# Fitting a two-helix minibinder to a COQ10 START domain

A tryptophan sits on one of the target's loops, just beyond a pair of prolines, offering a broad ring to pack against and an NH group that can donate a hydrogen bond. The target is a coenzyme Q-binding protein COQ10 START domain-containing protein from Herpotrichiellaceae, and the binder is a 65-residue miniprotein with two helices.

Target sequence: MPALSSIVIDAPPQDVWNVLIDFPGWPEWNTWFLSIRAHSTPLELGTLVTFTNAMSETAKPGTYTARITTWHPEKTEFAWKGGPLPEWLGWTLRGSHWFKLVAQDGGKKTLFDHGEDVEGLLSVLVPSSMVKDLVKQLDKFNGELKRRVEQGPTATPA

Starting binder: KSPLEVFLESSENFAYNFYLAAANDDDDDDSEDDVERRERRALIQYKLLIIIIRLSYRIEAAAAR

Structure prediction before any mutation:
Amino acid sequence: MPALSSIVIDAPPQDVWNVLIDFPGWPEWNTWFLSIRAHSTPLELGTLVTFTNAMSETAKPGTYTARITTWHPEKTEFAWKGGPLPEWLGWTLRGSHWFKLVAQDGGKKTLFDHGEDVEGLLSVLVPSSMVKDLVKQLDKFNGELKRRVEQGPTATPA
Amino acid sequence: KSPLEVFLESSENFAYNFYLAAANDDDDDDSEDDVERRERRALIQYKLLIIIIRLSYRIEAAAAR
């Protein structure tokens, strides 16, 4: 069962997209991904992404590498796949994480569709509480993205 | 720490978090026997996942040499 979260952001999709694809800027506004780095630029299908995140403020962060498996900048959509196992074992257990922006209100607003699904033979073992925890992280991320896009960079710039 | 050591440690932490989620899964069952069964199942799953993780990263380490 996938973890899903959506939010309406009061900005055009391109403004939201520019924040989302700026991986070096993510630690400035989100609290889920402590760091994120693409192995090469520009972003494209097959790009490796290494990120560090934590399930909660008390959980130990982990560092993982995923591969971009969907890259449609013209549709403001991308996704990656990866997880705790090496890629050659991903068929047993991996996460599929997607970001999609849908224009609303004549392009003045954005519906942000954010989700993650666990794939592989071992995915049948994923407890429902883990899915609930993922939804909480997605909700938090979505709210933080909304604030960043609508309010801009921090009030105390360097 | 090497990059493989960081990934191994992260994957082991994932497995532990997986165990915690499974052991504490929201279940309306109040019986002490059912709580014990859930925790035992979660522990077995954790031990299996740890074995898979450790073996896979030993293979990765060997391939890197």
């Amino acid at each position: 069962m996938p973890a899903l979260s959506s939010i309406v952001i009061d900005a055009p999709p391109q403004d939201v997209w520019n924040v989302l694809i700026d991986f070096p800027g993510w630690p400035e506004w989100n609290t889920w991904f402590l760091s994120i780095r693409a192995h090469s630029t520009p972003l494209e299908l097959g790009t490796l992404v290494t990120f560090t995140n934590a399930m909660s403020e008390t959980a130990k962060p982990g560092t993982y590498t995923a591969r971009i498996t969907t890259w449609h900048p013209e549709k403001t959509e991308f996704a990656w796949k990866g997880g705790p196992l090496p890629e050659w074992l991903g068929w047993t257990l991996r996460g599929s994480h997607w970001f999609k922006l849908v224009a609303q209100d004549g392009g003045k607003k954005t519906l942000f569709d954010h989700g993650e699904d666990v794939e592989g033979l071992l995915s049948v073992l994923v407890p429902s509480s883990m899915v609930k925890d993922l939804v909480k992280q997605l909700d938090k991320f979505n709210g933080e993205l909304k604030r960043r896009v609508e309010q801009g960079p921090t009030a105390t710039p360097a | 720490k090497s990059p493989l050591e960081v990934f191994l440690e992260s994957s082991e932490n994932f497995a532990y978090n997986f165990y915690l989620a499974a052991a504490n899964d929201d279940d309306d069952d109040d019986s002490e026997d059912d709580v014990e069964r859930r925790e035992r199942r979660a522990l077995i799953q954790y031990k299996l996942l740890i074995i898979i993780i450790r073996l896979s990263y030993r293979i990765e380490a060997a391939a890197a040499r």

Every structure here is computed, as is every verdict on whether a change strengthens, weakens or preserves binding; nothing is measured.

The tryptophan is the target's Trp88. In the starting model, the binder's second helix meets it along with the target's Pro84, Pro86 and Leu125. The first helix runs from the target's strand around Thr63 toward Pro127 and Met130, and the binder's loop then reaches the target's Ser128 and Ser129. Each candidate is made from, and compared with, the baseline, meaning the best design so far.

## Along the second helix

Within the binder's second helix, the L49V mutation sharply decreases predicted affinity for the target. Leu49 has no steady target contact, yet with valine the model cannot place the binder reliably, so contacts do not explain the loss. Valine is shorter and, being branched at its beta carbon, less suited to a helix, so it may weaken the structure that supports the interface.

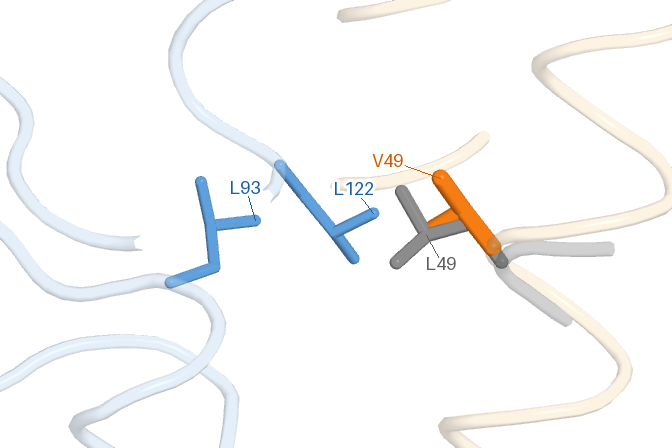
L49V near the target's Leu93 and Leu122, with the old side chain in gray, the new one in orange and target residues in blue. Each close-up shows one of several predicted models, with close polar atoms joined by dashes; the text goes by what most predictions agree on, which may be fewer bonds.

The A63R candidate's modelled grip on the target is tighter than before. Ala63, near the end of the second helix, makes no lasting contact, while the longer arginine just grazes the target's Trp88. The binder's Ser56 also begins to pack against that ring, although its Ser10 loses a backbone hydrogen bond to the target's Tyr64 and its Asn13 leaves the target's Lys60. Better enclosure of the tryptophan may outweigh those losses. A63R joins the baseline.

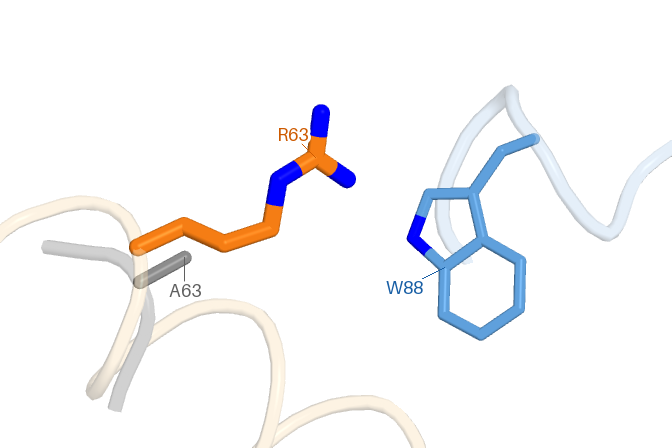
A63R beside the target's Trp88.

In terms of predicted binding, V35D is neither a gain nor a loss. Neither valine nor aspartate at this second-helix position holds a contact with the target, which probably explains why a new negative charge is tolerated. The baseline keeps Val35.

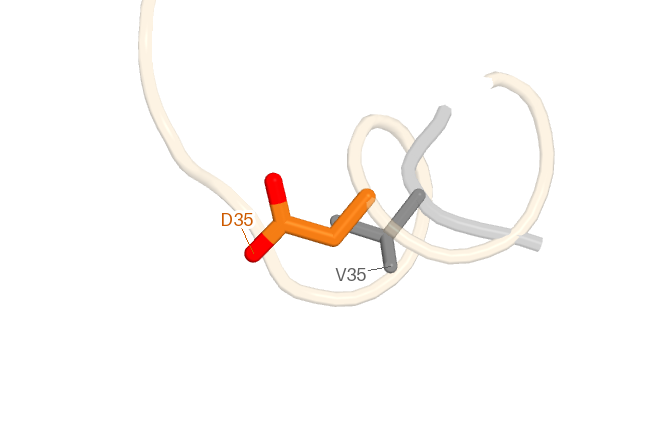
V35D, with no target residue close enough to draw.

## The hydrophobic center and its borders

Next comes F18I, in the first helix, and computed affinity is maintained. Phe18 lies across the target's Leu125, Val126, Pro127 and Met130, while isoleucine reaches only Leu125 and Met130. The binder's Asn17 also loses the target's Met55, and its Asp25 loses packing on Pro127 and a hydrogen bond to Ser128. This patch appears to accept a smaller hydrophobic side chain, but with no gain, Phe18 stays.

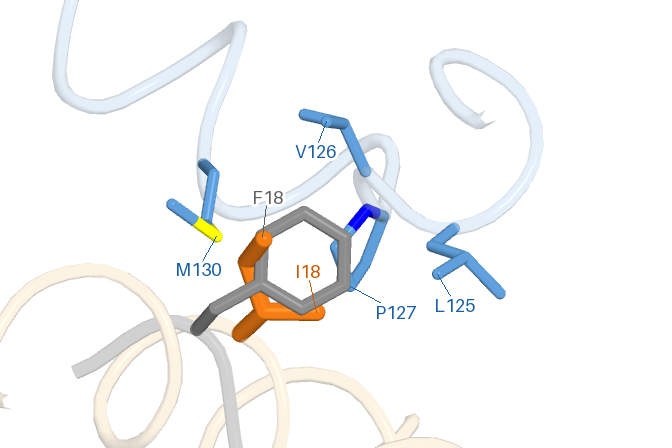
F18I against the target's Leu125, Val126, Pro127 and Met130.

For the F14Q candidate, we'd expect binding to be much weaker than the baseline's. One helical turn from Phe18, the binder's Phe14 nestles among the target's Met55, Pro84 and Met130. Glutamine offers a polar amide to these nonpolar neighbors, and no dependable binding arrangement emerges. The ring is likely a central anchor, and it is retained.

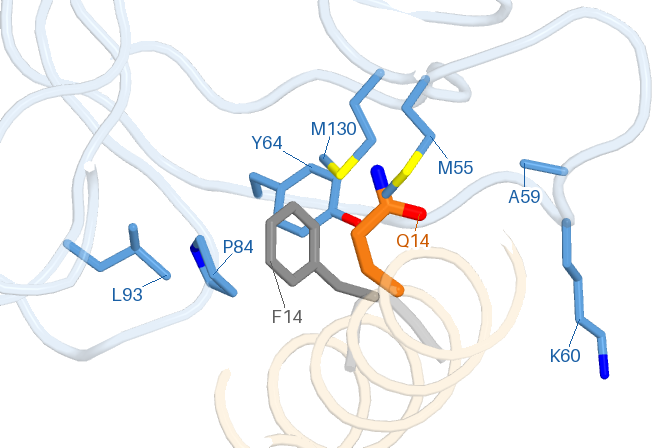
F14Q laid onto the earlier design's pose, among target residues including Met55, Pro84, Leu93 and Met130.

The Q45Y mutation in the second helix does not appreciably alter predicted affinity. Tyrosine rests on the target's Leu125, just as glutamine does, so the larger ring finds no new partner. Elsewhere, the binder's Asn13 packs against the target's Lys60 and hydrogen-bonds to its backbone, while Asn17 loses the target's Ala59. The baseline is unchanged.

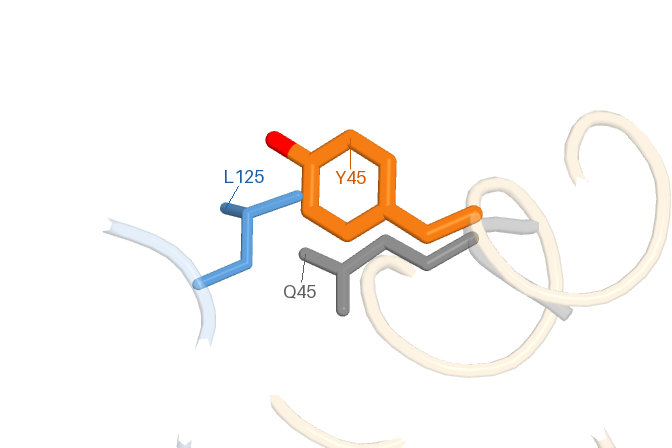
Q45Y next to the target's Leu125.

With N17R, the modelled grip is far looser. Asn17, on the first helix, packs against the target's Met55 and Ala59. Arginine keeps Ala59 and forms hydrogen bonds to the target's Ser56 and Thr58, but gives up Met55, while the binder's Asp25 loses the target's Pro127. Exposed hydrogen bonds compete with water and may be poor compensation for close packing. Asn17 stays.

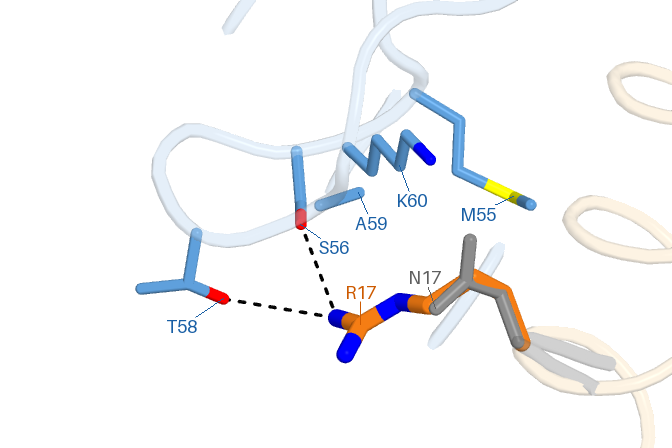
N17R beside the target's Met55, Ser56, Thr58, Ala59 and Lys60.

## The proline and tryptophan loop and neighboring contacts

E60I is a large step backward in predicted binding. Glu60, on the second helix, packs on the target's Pro86 and hydrogen-bonds to Trp88. Isoleucine cannot accept a hydrogen bond from the ring NH, and the binder's placement becomes uncertain. Even beside such nonpolar residues, a well-placed polar group seems valuable, and Glu60 is kept.

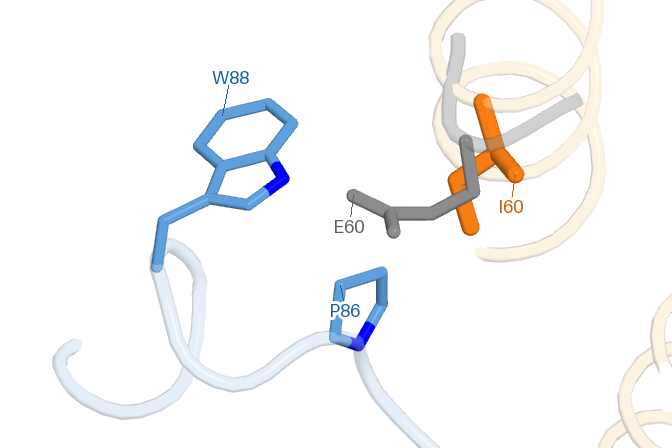
E60I by the target's Pro86 and Trp88.

A candidate combines S11N, F14V, A21E and E60T, and computed affinity worsens greatly. In the baseline, Ser11 touches the target's Pro84 and hydrogen-bonds to its backbone, Phe14 fills the nonpolar center, Ala21 rests on the target's Pro127, and Glu60 holds Trp88. The candidate has no credible docked structure. Shrinking residues 14 and 60 is a plausible cause, as is crowding at 11 and 21, but the effects cannot be separated. None is carried forward.

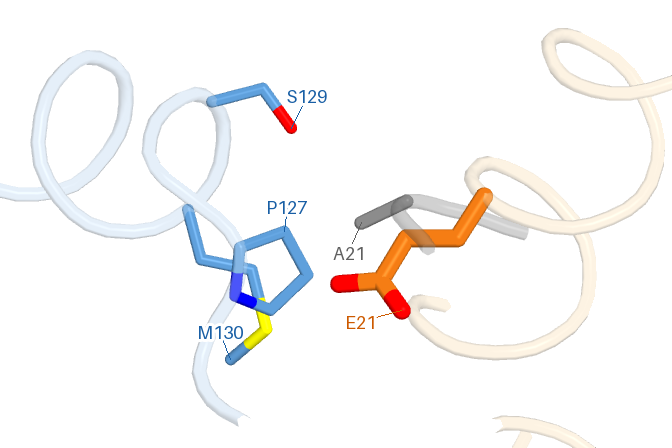
A21E laid onto the earlier design's pose, near the target's Pro127, Ser129 and Met130.

For Q45I, we'd expect stronger binding than the baseline's. Isoleucine keeps glutamine's contact with the target's Leu125, and the binder's Ile52 now packs on the target's Leu85. Since tyrosine at position 45 brings no gain, the benefit probably comes from a compact aliphatic shape that fits against leucine. Q45I enters the baseline.

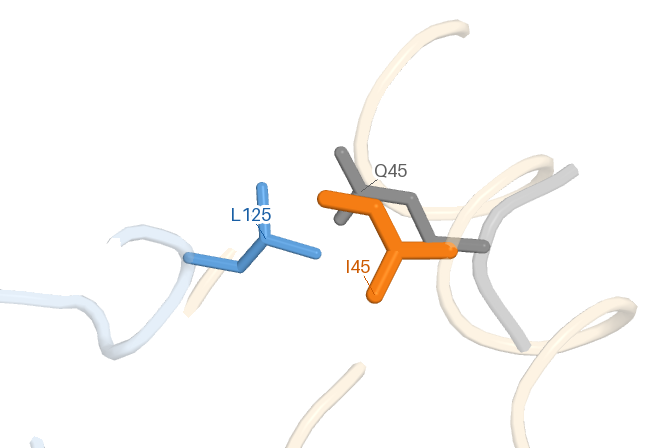
Q45I against the target's Leu125.

In the first helix, S11A increases predicted affinity. Alanine still packs on the target's Pro84 but cannot make serine's hydrogen bond to that residue's backbone, and the binder's Ile52 slips away from the target's Leu85. The contacts alone therefore do not account for the gain. Alanine favors helices and has no hydroxyl to strip of water, which may matter more here. S11A is adopted.

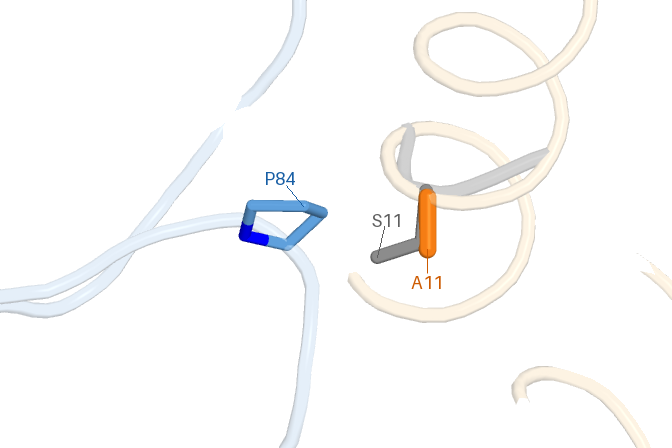
S11A at the target's Pro84.

## The strand edge and the flanks of both helices

The S10H candidate's modelled hold on the target is much looser than before. Ser10, on the first helix, lies against the target's Gly62, Thr63 and Tyr64 and hydrogen-bonds to the Thr63 backbone. Histidine keeps that bond and adds one to the threonine side chain, but loses Tyr64.

The neighbors rearrange too. The binder's Phe14 gains the target's Tyr64, and Asn17 replaces Asn13 in bonding to the target's Lys60 backbone, while the binder's Val6 and Ala21 lose the target's Thr63 and Pro127, respectively. The ring may be too bulky to let the helix lie flush, and Ser10 remains.

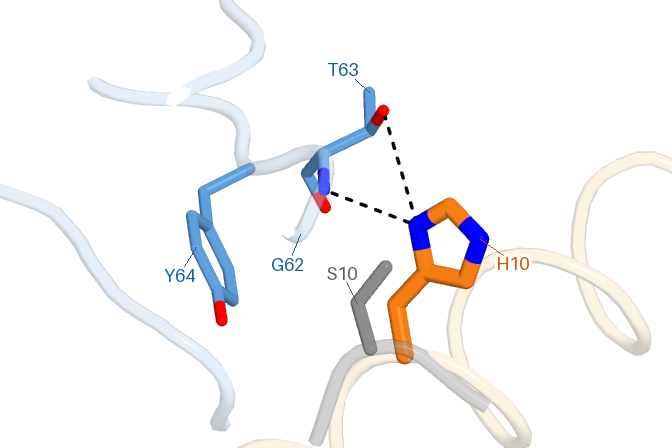
S10H against the target's Gly62, Thr63 and Tyr64.

Together, F18V, I52Y, Y57W and E60L are a step backward in predicted binding. Val18 keeps only the target's Pro127 and Met130. Where Ile52 merely brushes the target's Leu85, Leu89 and Leu122, tyrosine packs on them and on Thr92, to which it also hydrogen-bonds. Trp57 preserves tyrosine's contacts with the target's Pro86 and the Pro84 backbone, and adds Leu85.

Leu60, however, keeps Pro86 without bonding to Trp88, and the binder's Asn13 and Asp25 lose hydrogen bonds to the target's Lys60 and Ser128, respectively. The extra packing apparently cannot cover the losses, though no single mutation can be blamed. The baseline stands.

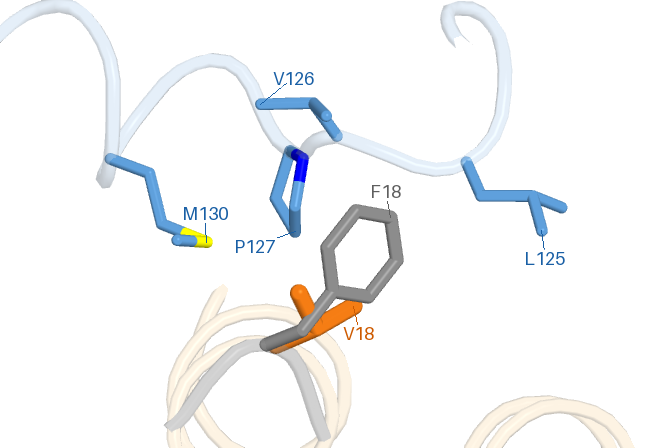
F18V beside the target's Leu125, Val126, Pro127 and Met130.

Another candidate combines A23V, D26G, I44A and K47L, and computed affinity improves. Position 23 is in the first helix, 26 in the loop, and 44 and 47 in the second helix; none steadily touches the target before or after. Yet the binder's Asp25 gains packing on the target's Ser128, and Ile52 regains the target's Leu85. The effect is presumably indirect, perhaps through a more flexible loop or altered helix packing. All four are carried forward, with the credit belonging to the set.

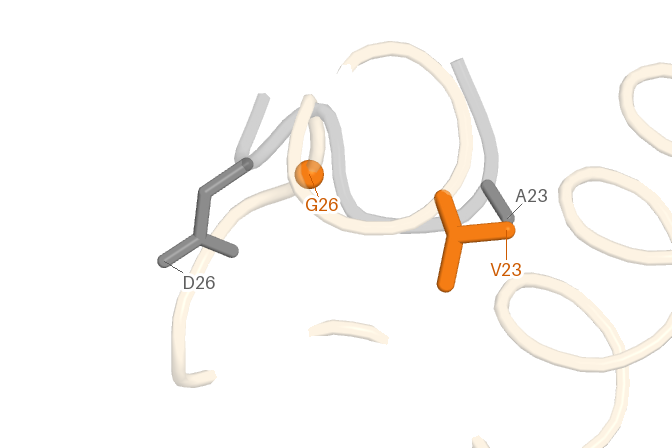
A23V and D26G, with no target residue near enough to show.

With F7H, S10H, A11I and N13E, we'd expect far weaker binding. These first-helix positions normally meet the target's strand around Thr63 (Phe7 and Ser10), its Pro84 (Ala11) and its Lys60 (Asn13). Although glutamate might in principle pair with that lysine, the model finds no convincing way to seat the binder. S10H is unfavorable alone and may be enough to explain this, leaving the other three unresolved. All are discarded.

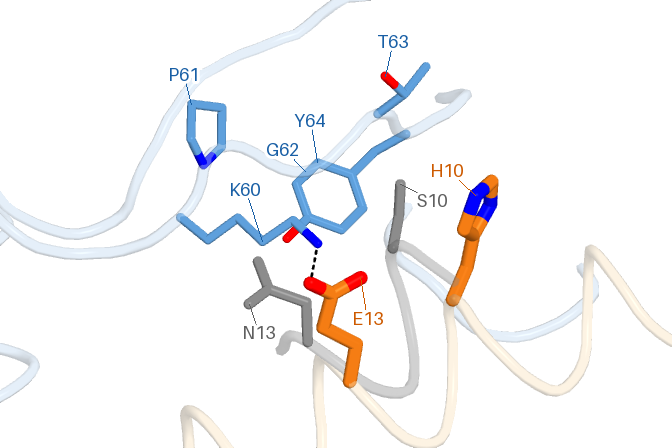
N13E and S10H along the target's Lys60, Pro61, Gly62, Thr63 and Tyr64.

## Aromatic contacts around the target's Pro84

Within the second helix, Y57A greatly decreases predicted affinity. Tyr57 packs on the target's Pro86 and hydrogen-bonds to the Pro84 backbone, and alanine does neither. The binder's Phe7 shifts from the target's Thr63 to Pro86, and its Ser56 loses the target's Trp88. Aromatic rings pack well on proline, and this one seems to help position both helices. Tyr57 is kept.

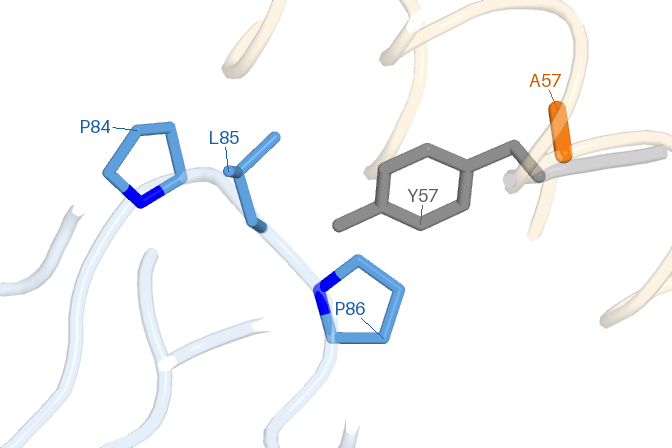
Y57A by the target's Pro84, Leu85 and Pro86.

A candidate with F14Y, D25Q, L48H and E60A has a much looser modelled grip. Tyr14 keeps the target's Met55, Pro84 and Met130 but trades Leu93 for Tyr64. In the loop, Gln25 retains the target's Pro127 and a bond to the Ser128 backbone, but loses aspartate's bonds to Ser129. Position 48 stays out of contact, and Ala60 gives up the target's Pro86 and Trp88.

The binder's Val6, Ile52 and Ser56 also lose the target's Thr63, Leu85 and Trp88, respectively. Weakening both ends of the site could explain the result, but the individual contributions are unknown. The baseline is unchanged.

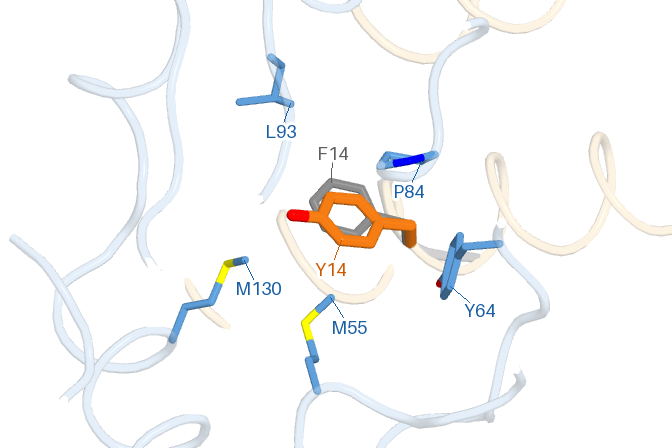
F14Y among the target's Met55, Tyr64, Pro84, Leu93 and Met130.

## The assembled interface

The best design carries S11A, A23V, D26G, I44A, Q45I, K47L and A63R. It is predicted to bind far better than the starting binder, and its interface is modelled with confidence.

Final binder: KSPLEVFLESAENFAYNFYLAAVNDGDDDDSEDDVERRERRALAIYLLLIIIIRLSYRIEAARAR

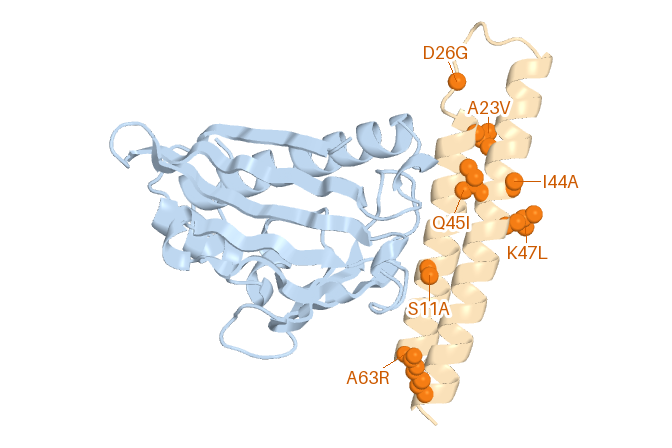
The final complex, with the target in pale blue, the binder in pale orange and side chains that differ from the start as orange spheres.

The predictions favor a nonpolar center with a few well-placed hydrogen bonds around it. The binder's Phe14 anchors the patch around the target's Met55, Pro84, Leu93 and Met130, while position 18 accepts phenylalanine or isoleucine. Isoleucine at binder position 45 suits the target's Leu125. Against the target's proline and tryptophan loop, the models favor Tyr57 and a hydrogen-bond acceptor in Glu60, with Arg63 at the rim.

Along the first helix, they favor compact side chains: Ser10 against the strand, Ala11 against the target's Pro84, and Asn17 by its Met55. The binder's Asp25 bonds to the target's Ser128 and Ser129, though its contribution is never tested alone.

The changes to avoid, by these predictions, are a polar replacement for Phe14, bulky residues at 10 or 17, and removal of the ring at 57 or the acceptor at 60. Extra hydrogen bonds do not guarantee a gain, and residues without steady target contacts still deserve care, as the preference for leucine over valine at binder position 49 shows.